A protein surface that mixes exposed aromatic and aliphatic side chains with charged ones poses a double chemical problem: a partner has to cover the nonpolar parts while accommodating the polar groups among them. The site studied here was such a surface, on a winged helix-turn-helix transcriptional regulator from Cetobacterium, and the binder was a helical miniprotein of 84 residues. Every structure and every change in binding described here came from a computational prediction, not from measurement.

The target sequence was: MIEVRYPFEMTFKIFKRKWSVLIIWELNQKKMRLSELGRILEGCNEKVLIETLDSLIEYDIVKKRCNNGYPKYVEYSLTTLGKMIVPILKEADDFGKKYIENLVSDL

The starting binder sequence was: MSLDDFKLEIALEAVALADSDEGYERFMDRAEERFREFLEESGGSGSEEGERDARAFVLFALYLSMVFARGDREVKEVFLRAAQ

Co-folded model of the target and the binder:
Amino acid sequence: MIEVRYPFEMTFKIFKRKWSVLIIWELNQKKMRLSELGRILEGCNEKVLIETLDSLIEYDIVKKRCNNGYPKYVEYSLTTLGKMIVPILKEADDFGKKYIENLVSDL
Amino acid sequence: MSLDDFKLEIALEAVALADSDEGYERFMDRAEERFREFLEESGGSGSEEGERDARAFVLFALYLSMVFARGDREVKEVFLRAAQ
């Protein structure tokens, strides 16, 4: 049996959690601590944020840096693969805006 | 059903479902199912038009993800109006 693999198939897995796209978008700006992400992502409670970050880490989109020194802190940032997703998100934003413009013009 | 009609259907489903994390996840599962249907209908790998449609579908699903994660009420209202 030959399995056909499509490069966009992983997109649905990566973005299945609601906040994944915004986390990727924000981490493209700079690396961030959990508290910074929590403040920016209004409505995303801490448990959901951690679960979503863990999912993105599992897919190698986000990386977690733990400083074992003093003071301790944890930062999140995009991996190389995560940075490669950002142009796709920008393209999606442009595509959707054009779709909305056409839809409004037909109303 | 045309691709544009399908996009509106998916957008209205997202409006109805994306109020909760579980509803959003069901929307994404449905979007993935429909994506696979487009790929199978196009022969998977041989059609330039089929791959273009698959890309457009993924881009649109990602756009909806951003709209609903941000709570963009204006865009949601456009979809609701277009359905009337």

In the starting model, the binder's second helix lay against target Phe12 and Lys16, its third ran across target Phe8, Phe15, Ala92 and Phe95, and its fourth covered target Ile100 and Leu103. Each mutant of the binder was compared with the parent sequence, meaning the best design up to that point, and its edits were kept only if it replaced that parent.

Changing arginine 81 to serine, in the fourth helix, was predicted to be tolerated. The long arginine side chain had rested on target Leu107, which serine hardly reached. This peripheral contact appeared to contribute little, and the parent sequence was retained.

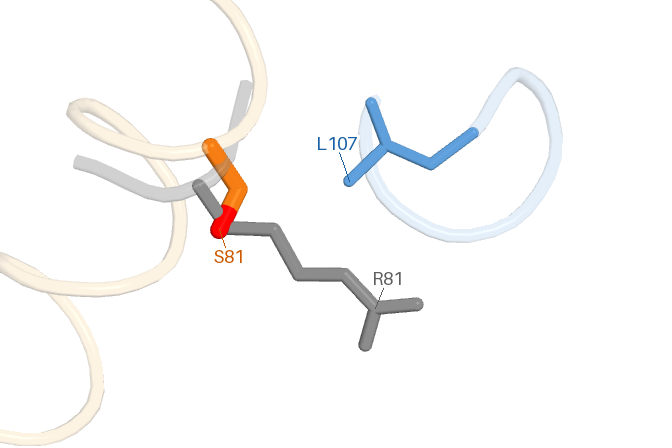
Arginine 81 to serine beside target Leu107, with the old side chain in gray, the new one in orange and target residues in blue. Only one of the repeated predictions is pictured each time, with dashes for its possible hydrogen bonds; only those that persist from model to model count as bonds in the text.

A mutant combining arginine 36 to tyrosine with valine 58 to isoleucine came out level in the prediction and was not kept. Position 36, in the second helix, made no consistent target contact with either side chain. In the third helix, Ile58 met the same target residues as valine, Phe8, Thr11 and Phe12, so its extra carbon found no new partner.

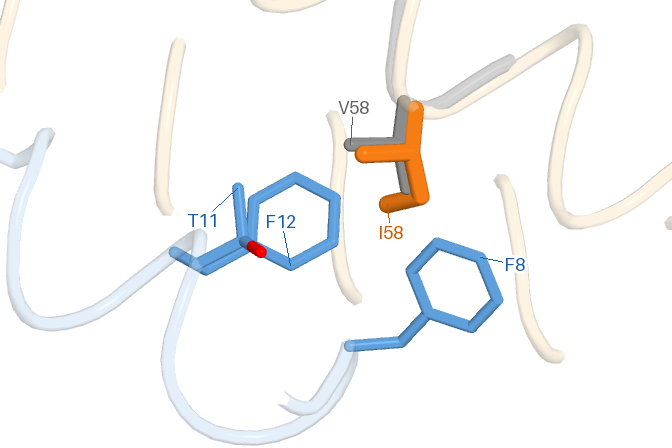
Valine 58 to isoleucine, with target Phe8, Thr11 and Phe12.

Aspartate 21 to tryptophan, together with glutamate 25 to tyrosine, was predicted to diminish binding. Both positions lay in the second helix. Trp21 settled against target Trp19 and Val48, which aspartate had only grazed, and Tyr25 reached target Arg17 as well as Lys16. However, the salt bridge from binder Glu32 to target Lys13 disappeared. Removing two acidic groups beside a basic stretch of the target may have outweighed the added packing.

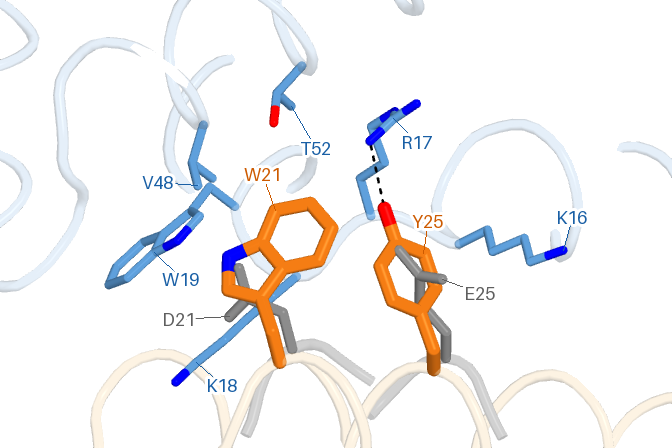
Aspartate 21 to tryptophan and glutamate 25 to tyrosine, with target Lys16, Arg17, Lys18, Trp19 and Val48.

Aspartate 21 to proline, paired with glutamate 32 to leucine, was predicted to be advantageous. Pro21, near the start of the second helix, only brushed target Lys18. Further along, Glu32 had formed a salt bridge with target Lys13 but had also sat close to the like charge of target Glu9. Leucine lay against both residues and target Phe12 without that repulsion. Relief of the charge conflict was a plausible explanation, although the two edits were not separated. Both entered the parent sequence.

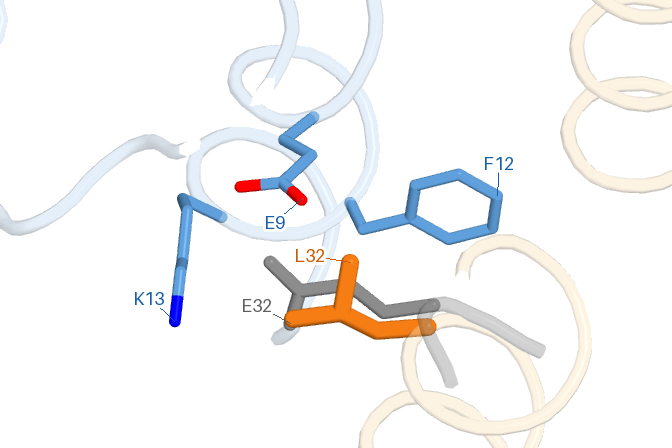
Glutamate 32 to leucine, with target Glu9, Phe12 and Lys13.

Alanine 69 to serine, late in the third helix, left predicted binding essentially unchanged. Serine preserved the contact with target Leu22 and added a hydrogen bond to the backbone of target Lys18. Because a hydroxyl gives up water to make such a bond, the net gain may have been negligible. Alanine stayed.

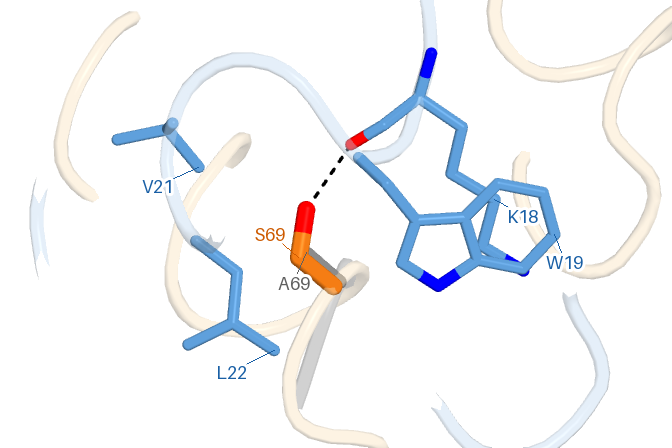
Alanine 69 to serine, with target Lys18, Trp19, Val21 and Leu22.

The mutant carrying leucine 8 to threonine and aspartate 19 to glutamate came out far behind in the prediction. In the first helix, Thr8 formed a hydrogen bond to target Tyr99, which leucine had scarcely touched. In the following loop, Glu19 lacked the backbone hydrogen bond that Asp19 had made to target Lys18. Binder Lys7 also lost its contact with target Tyr99, and binder Met28 and Ala31 drew away from target Phe15 and Phe12, suggesting a wider disturbance.

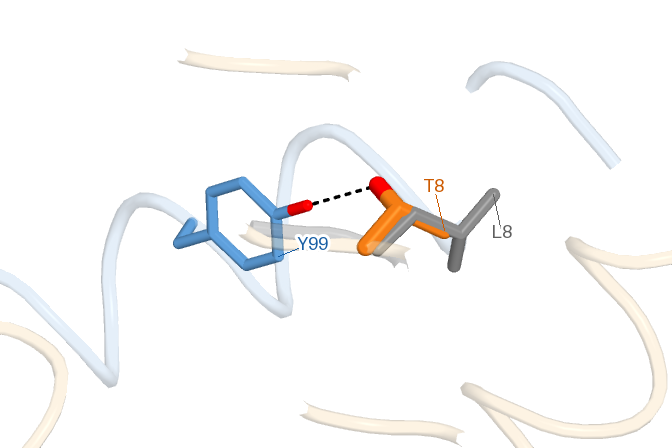
Leucine 8 to threonine, with target Tyr99.

Leucine 8 to asparagine, combined with phenylalanine 79 to tyrosine, was predicted to be severely damaging. Asn8 also hydrogen bonded to target Tyr99, while Tyr79, in the fourth helix, kept the contacts with target Tyr99, Ile100 and Leu103. Again binder Lys7 and Ala31 lost their packing. Leu8 may have supported the binder's own fold in a way that polar residues could not, but neither replacement was tested alone, and a hydroxyl at position 79 could have carried its own cost.

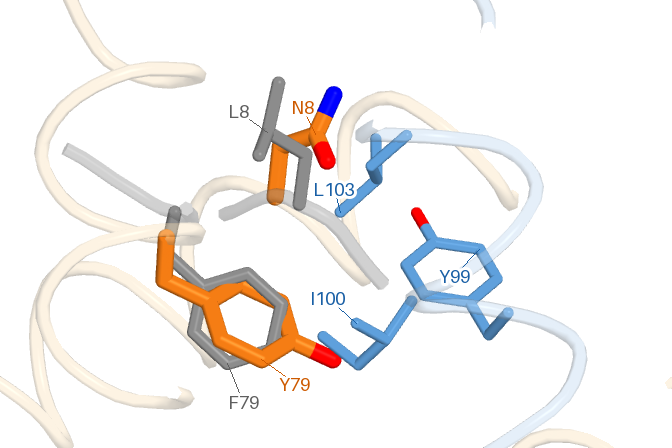
Phenylalanine 79 to tyrosine and leucine 8 to asparagine, with target Tyr99, Ile100 and Leu103.

Serine 65 to glutamine and methionine 66 to phenylalanine, neighbours in the third helix, were together predicted to boost binding. Serine had made little contact with target Phe15 and Val21, whereas glutamine was long enough to hydrogen bond with the target backbone at Phe15, Arg17, Ser20 and Val21. Its amide, both a donor and an acceptor, suited this exposed main chain. Phe66 lay against target Val21, Trp25 and Leu89, as methionine had, and also engaged target Leu22. Both edits were carried forward.

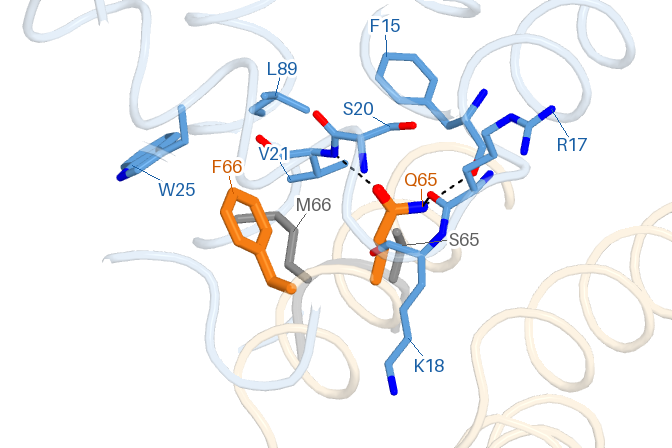
Methionine 66 to phenylalanine and serine 65 to glutamine, with target Phe15, Arg17, Ser20, Val21, Trp25 and Leu89.

With leucine 32 to arginine as its only edit, the next mutant came out ahead in the prediction. Leucine had been resting on target Phe8, Glu9 and Phe12. Arginine kept the latter two contacts and formed a salt bridge with target Glu9, so a position that had begun by repelling this carboxylate now complemented it. A long aliphatic stem with a positive tip seemed well matched to an aromatic ring beside an acid. Arg32 joined the parent sequence.

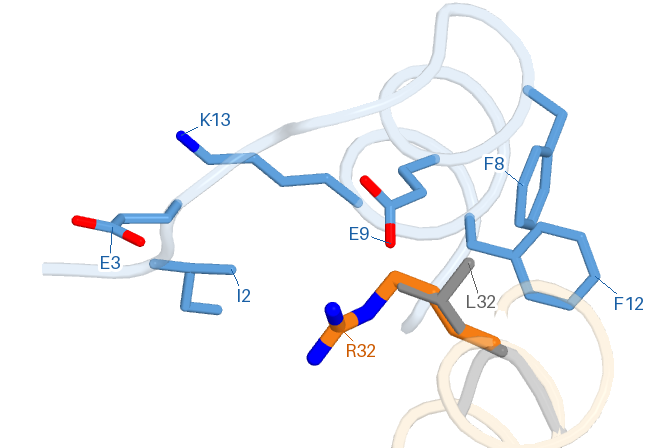
Leucine 32 to arginine, with target Phe8, Glu9, Phe12 and Lys13.

Changing arginine 32 to valine was predicted to diminish binding sharply. Valine still touched target Glu9 and Phe12, but the salt bridge was gone, as was the contact of binder Glu40 with target Tyr6. Since leucine had also lacked a charge, valine's shorter reach and poorer fit to a helix may have added to the loss.

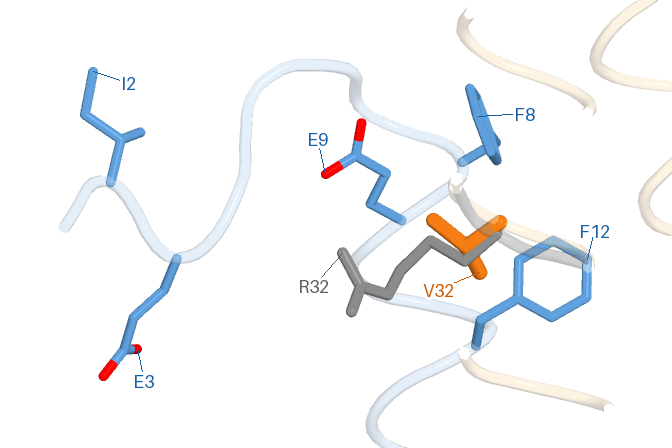
Arginine 32 to valine, with target Phe8, Glu9 and Phe12.

Reverting phenylalanine 66 to methionine was predicted to be damaging. Methionine retained target Val21 and Asp93 and picked up Ala92, but gave up target Leu22, Trp25 and Leu89. This single edit showed that the ring mattered in its own right, probably because it filled the hydrophobic patch better than a flexible chain.

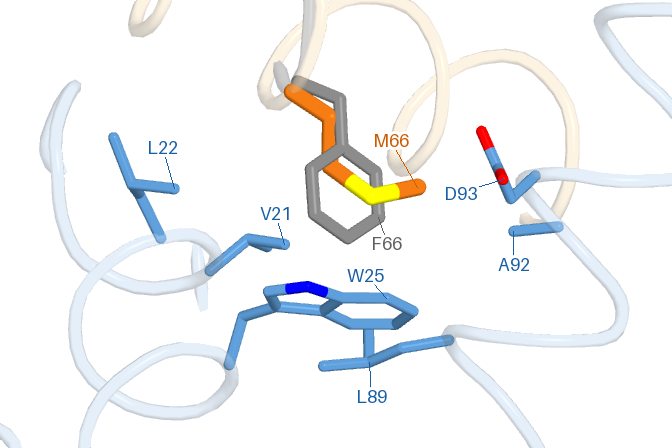
Phenylalanine 66 to methionine, with target Val21, Leu22, Trp25, Leu89, Ala92 and Asp93.

Serine 45 to tyrosine, in the loop between the second and third helices, came out behind in the prediction. Tyrosine kept serine's contact with target Tyr6 and extended it to target Pro7. The contacts alone did not account for the decline.

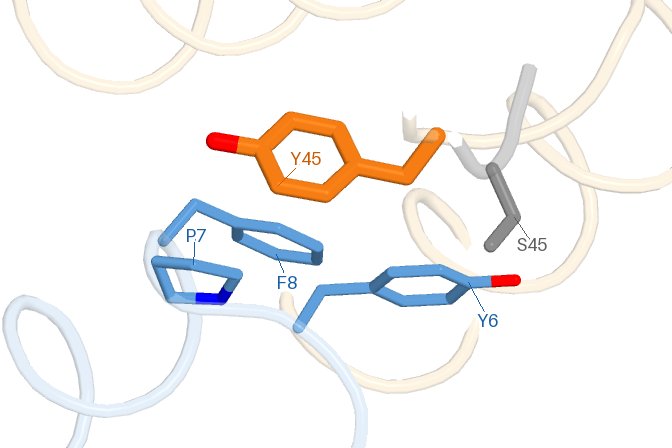
Serine 45 to tyrosine, with target Tyr6, Pro7 and Phe8.

The prediction placed the combination of lysine 7 to leucine and valine 58 to threonine ahead of the parent sequence. In the first helix, lysine had lain on target Tyr99, whereas leucine covered both Tyr99 and Phe95, offering a wholly nonpolar partner to two aromatic rings. Thr58 kept target Thr11 but released target Phe8, while binder Ala56 and Phe57 gained contacts with target Phe95 and Phe8, respectively. The benefit could not be assigned to either edit, and both were kept.

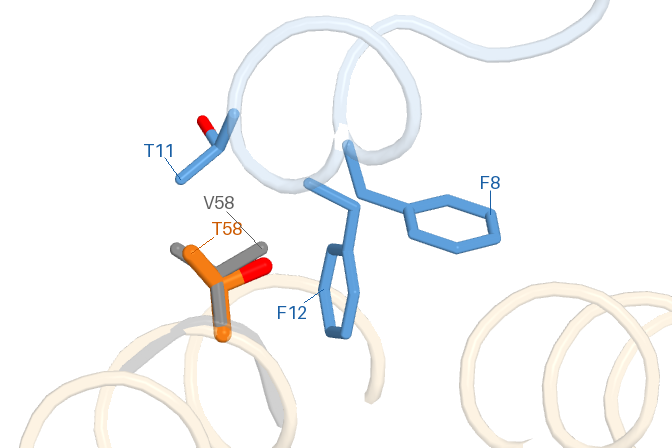
Valine 58 to threonine, with target Phe8, Thr11 and Phe12.

A large loss of binding was predicted for glutamine 65 to methionine with phenylalanine 68 to tyrosine. Methionine lay against target Phe15 and Val21 but could not reproduce the amide's hydrogen bonds to the target backbone. Position 68, also in the third helix, only skimmed target Lys18 with either ring. The missing hydrogen bonds were therefore the likelier cause.

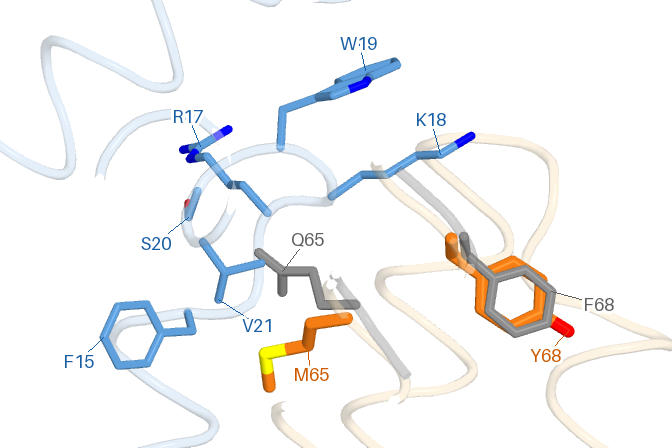
Glutamine 65 to methionine and phenylalanine 68 to tyrosine, with target Phe15, Arg17, Lys18, Ser20 and Val21.

Arginine 32 to tyrosine, made alongside glutamine 65 to tryptophan, was predicted to be strongly damaging. Tyr32 met target Phe8, Glu9 and Phe12, but offered Glu9 a neutral hydrogen bond in place of a salt bridge. Trp65 lay on target Phe12, Phe15 and Val21 without the backbone hydrogen bonds. Added aromatic surface apparently did not compensate for these polar interactions, though each edit's share was unknown.

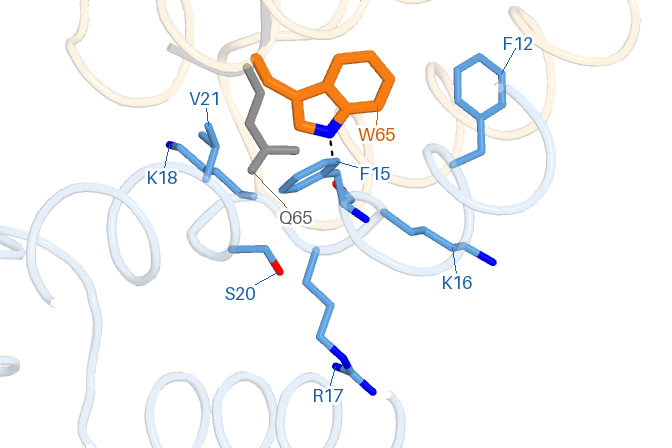
Glutamine 65 to tryptophan, with target Phe12, Phe15, Arg17, Ser20 and Val21.

Alanine 69 to serine, revisited in the newer parent sequence, was predicted to be tolerated. Serine kept alanine's contacts with target Trp19 and Leu22, reached target Lys18 and made a backbone hydrogen bond to Trp19. Meanwhile, the salt bridge between binder Arg32 and target Glu9 lapsed, a caution against explaining any outcome by that bond alone. The edit was not adopted.

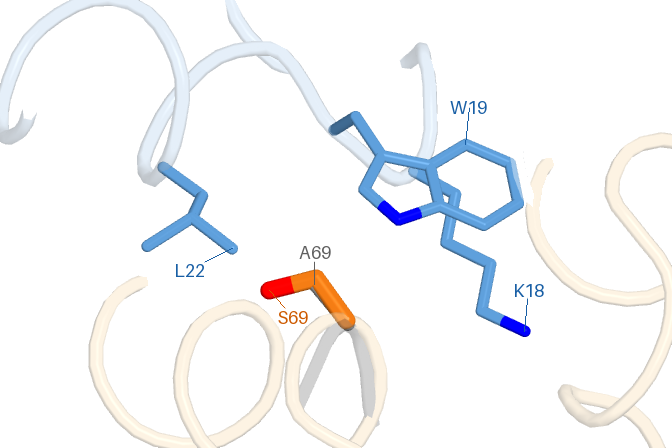
Alanine 69 to serine, with target Lys18, Trp19 and Leu22.

Aspartate 4 to phenylalanine with threonine 58 to isoleucine made no appreciable difference in the prediction. Phe4, in the first helix, preserved the backbone hydrogen bond to target Tyr99 and spread onto target Asn102 and Leu103. Ile58 exchanged target Thr11 for Phe8. Binder Arg36 and Glu40 lost interactions with target Tyr6, perhaps offsetting the gains, and the parent sequence stood.

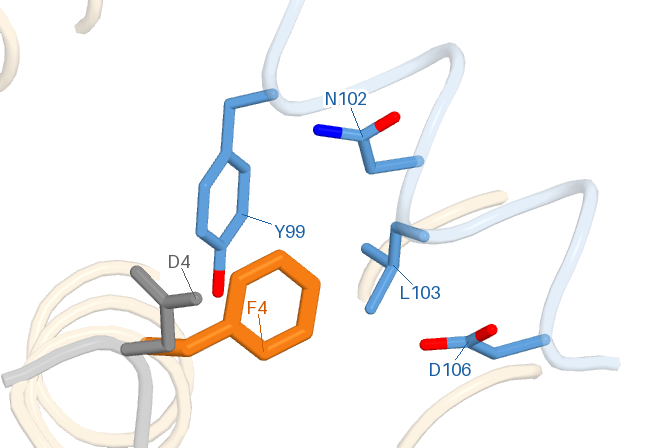
Aspartate 4 to phenylalanine, with target Tyr99, Asn102 and Leu103.

Aspartate 19 to glutamate with alanine 61 to valine came out even in the prediction and was not retained. Glu19 kept the backbone hydrogen bond to target Lys18 this time, and Val61, in the third helix, touched target Phe12 as alanine had. This tolerance of Glu19 pointed toward position 8 as the source of the earlier loss, although the parent sequence had changed in between.

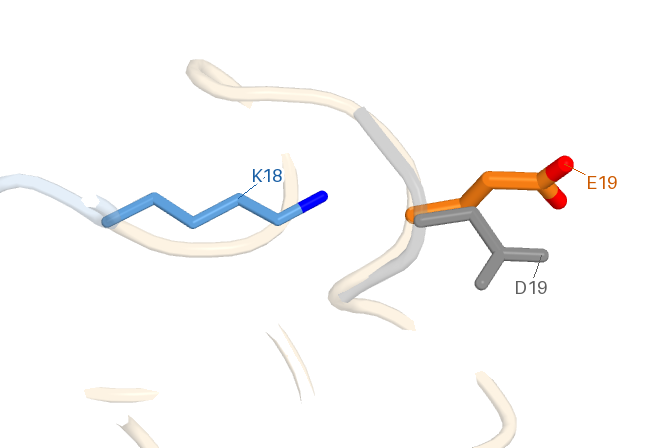
Aspartate 19 to glutamate, with target Lys18.

The best design overall carried Leu7, Pro21, Arg32, Thr58, Gln65 and Phe66. It came out far ahead of the starting binder in the prediction, and its interface was modelled with confidence.

Its sequence was: MSLDDFLLEIALEAVALADSPEGYERFMDRARERFREFLEESGGSGSEEGERDARAFTLFALYLQFVFARGDREVKEVFLRAAQ

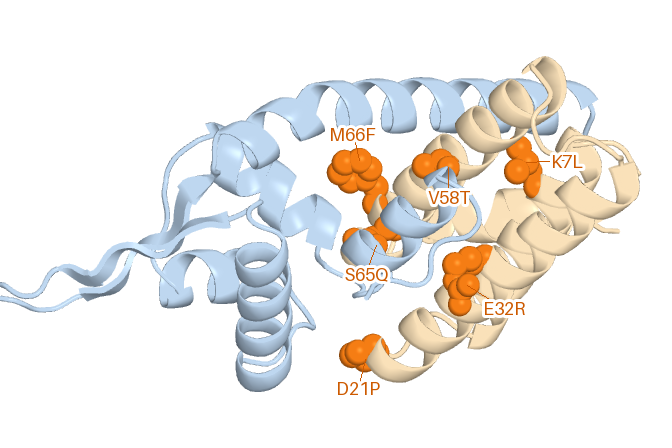
The final complex, with the target in pale blue, the binder in pale orange and the side chains that differ from the start as orange spheres.

Taken together, the predictions favored a hydrophobic interface with a few precisely placed polar groups. The clearest preferences in the binder were for phenylalanine at position 66, against target Val21, Leu22, Trp25 and Leu89, and for a long, positive side chain at position 32, between target Glu9 and Phe12. Glutamine at 65, bonded to the target backbone, and leucine at 7, on target Phe95 and Tyr99, were also favored, though only tested alongside other edits. Binder Leu59, Phe60, Leu62 and Tyr63 supplied central packing but were never varied. Positions 69 and 81 accepted serine, and position 58 accommodated valine, isoleucine or threonine.

The predictions argued against valine at 32, methionine at 66 and tyrosine at 45. From paired edits, they also suggested avoiding an acid at 32, polar residues at 8, nonpolar residues at 65, and large aromatics at 21 and 25 together. Extra contact was not enough to improve predicted binding; the favored side chains matched the charge, shape or hydrogen bonding needs of the target surface facing them.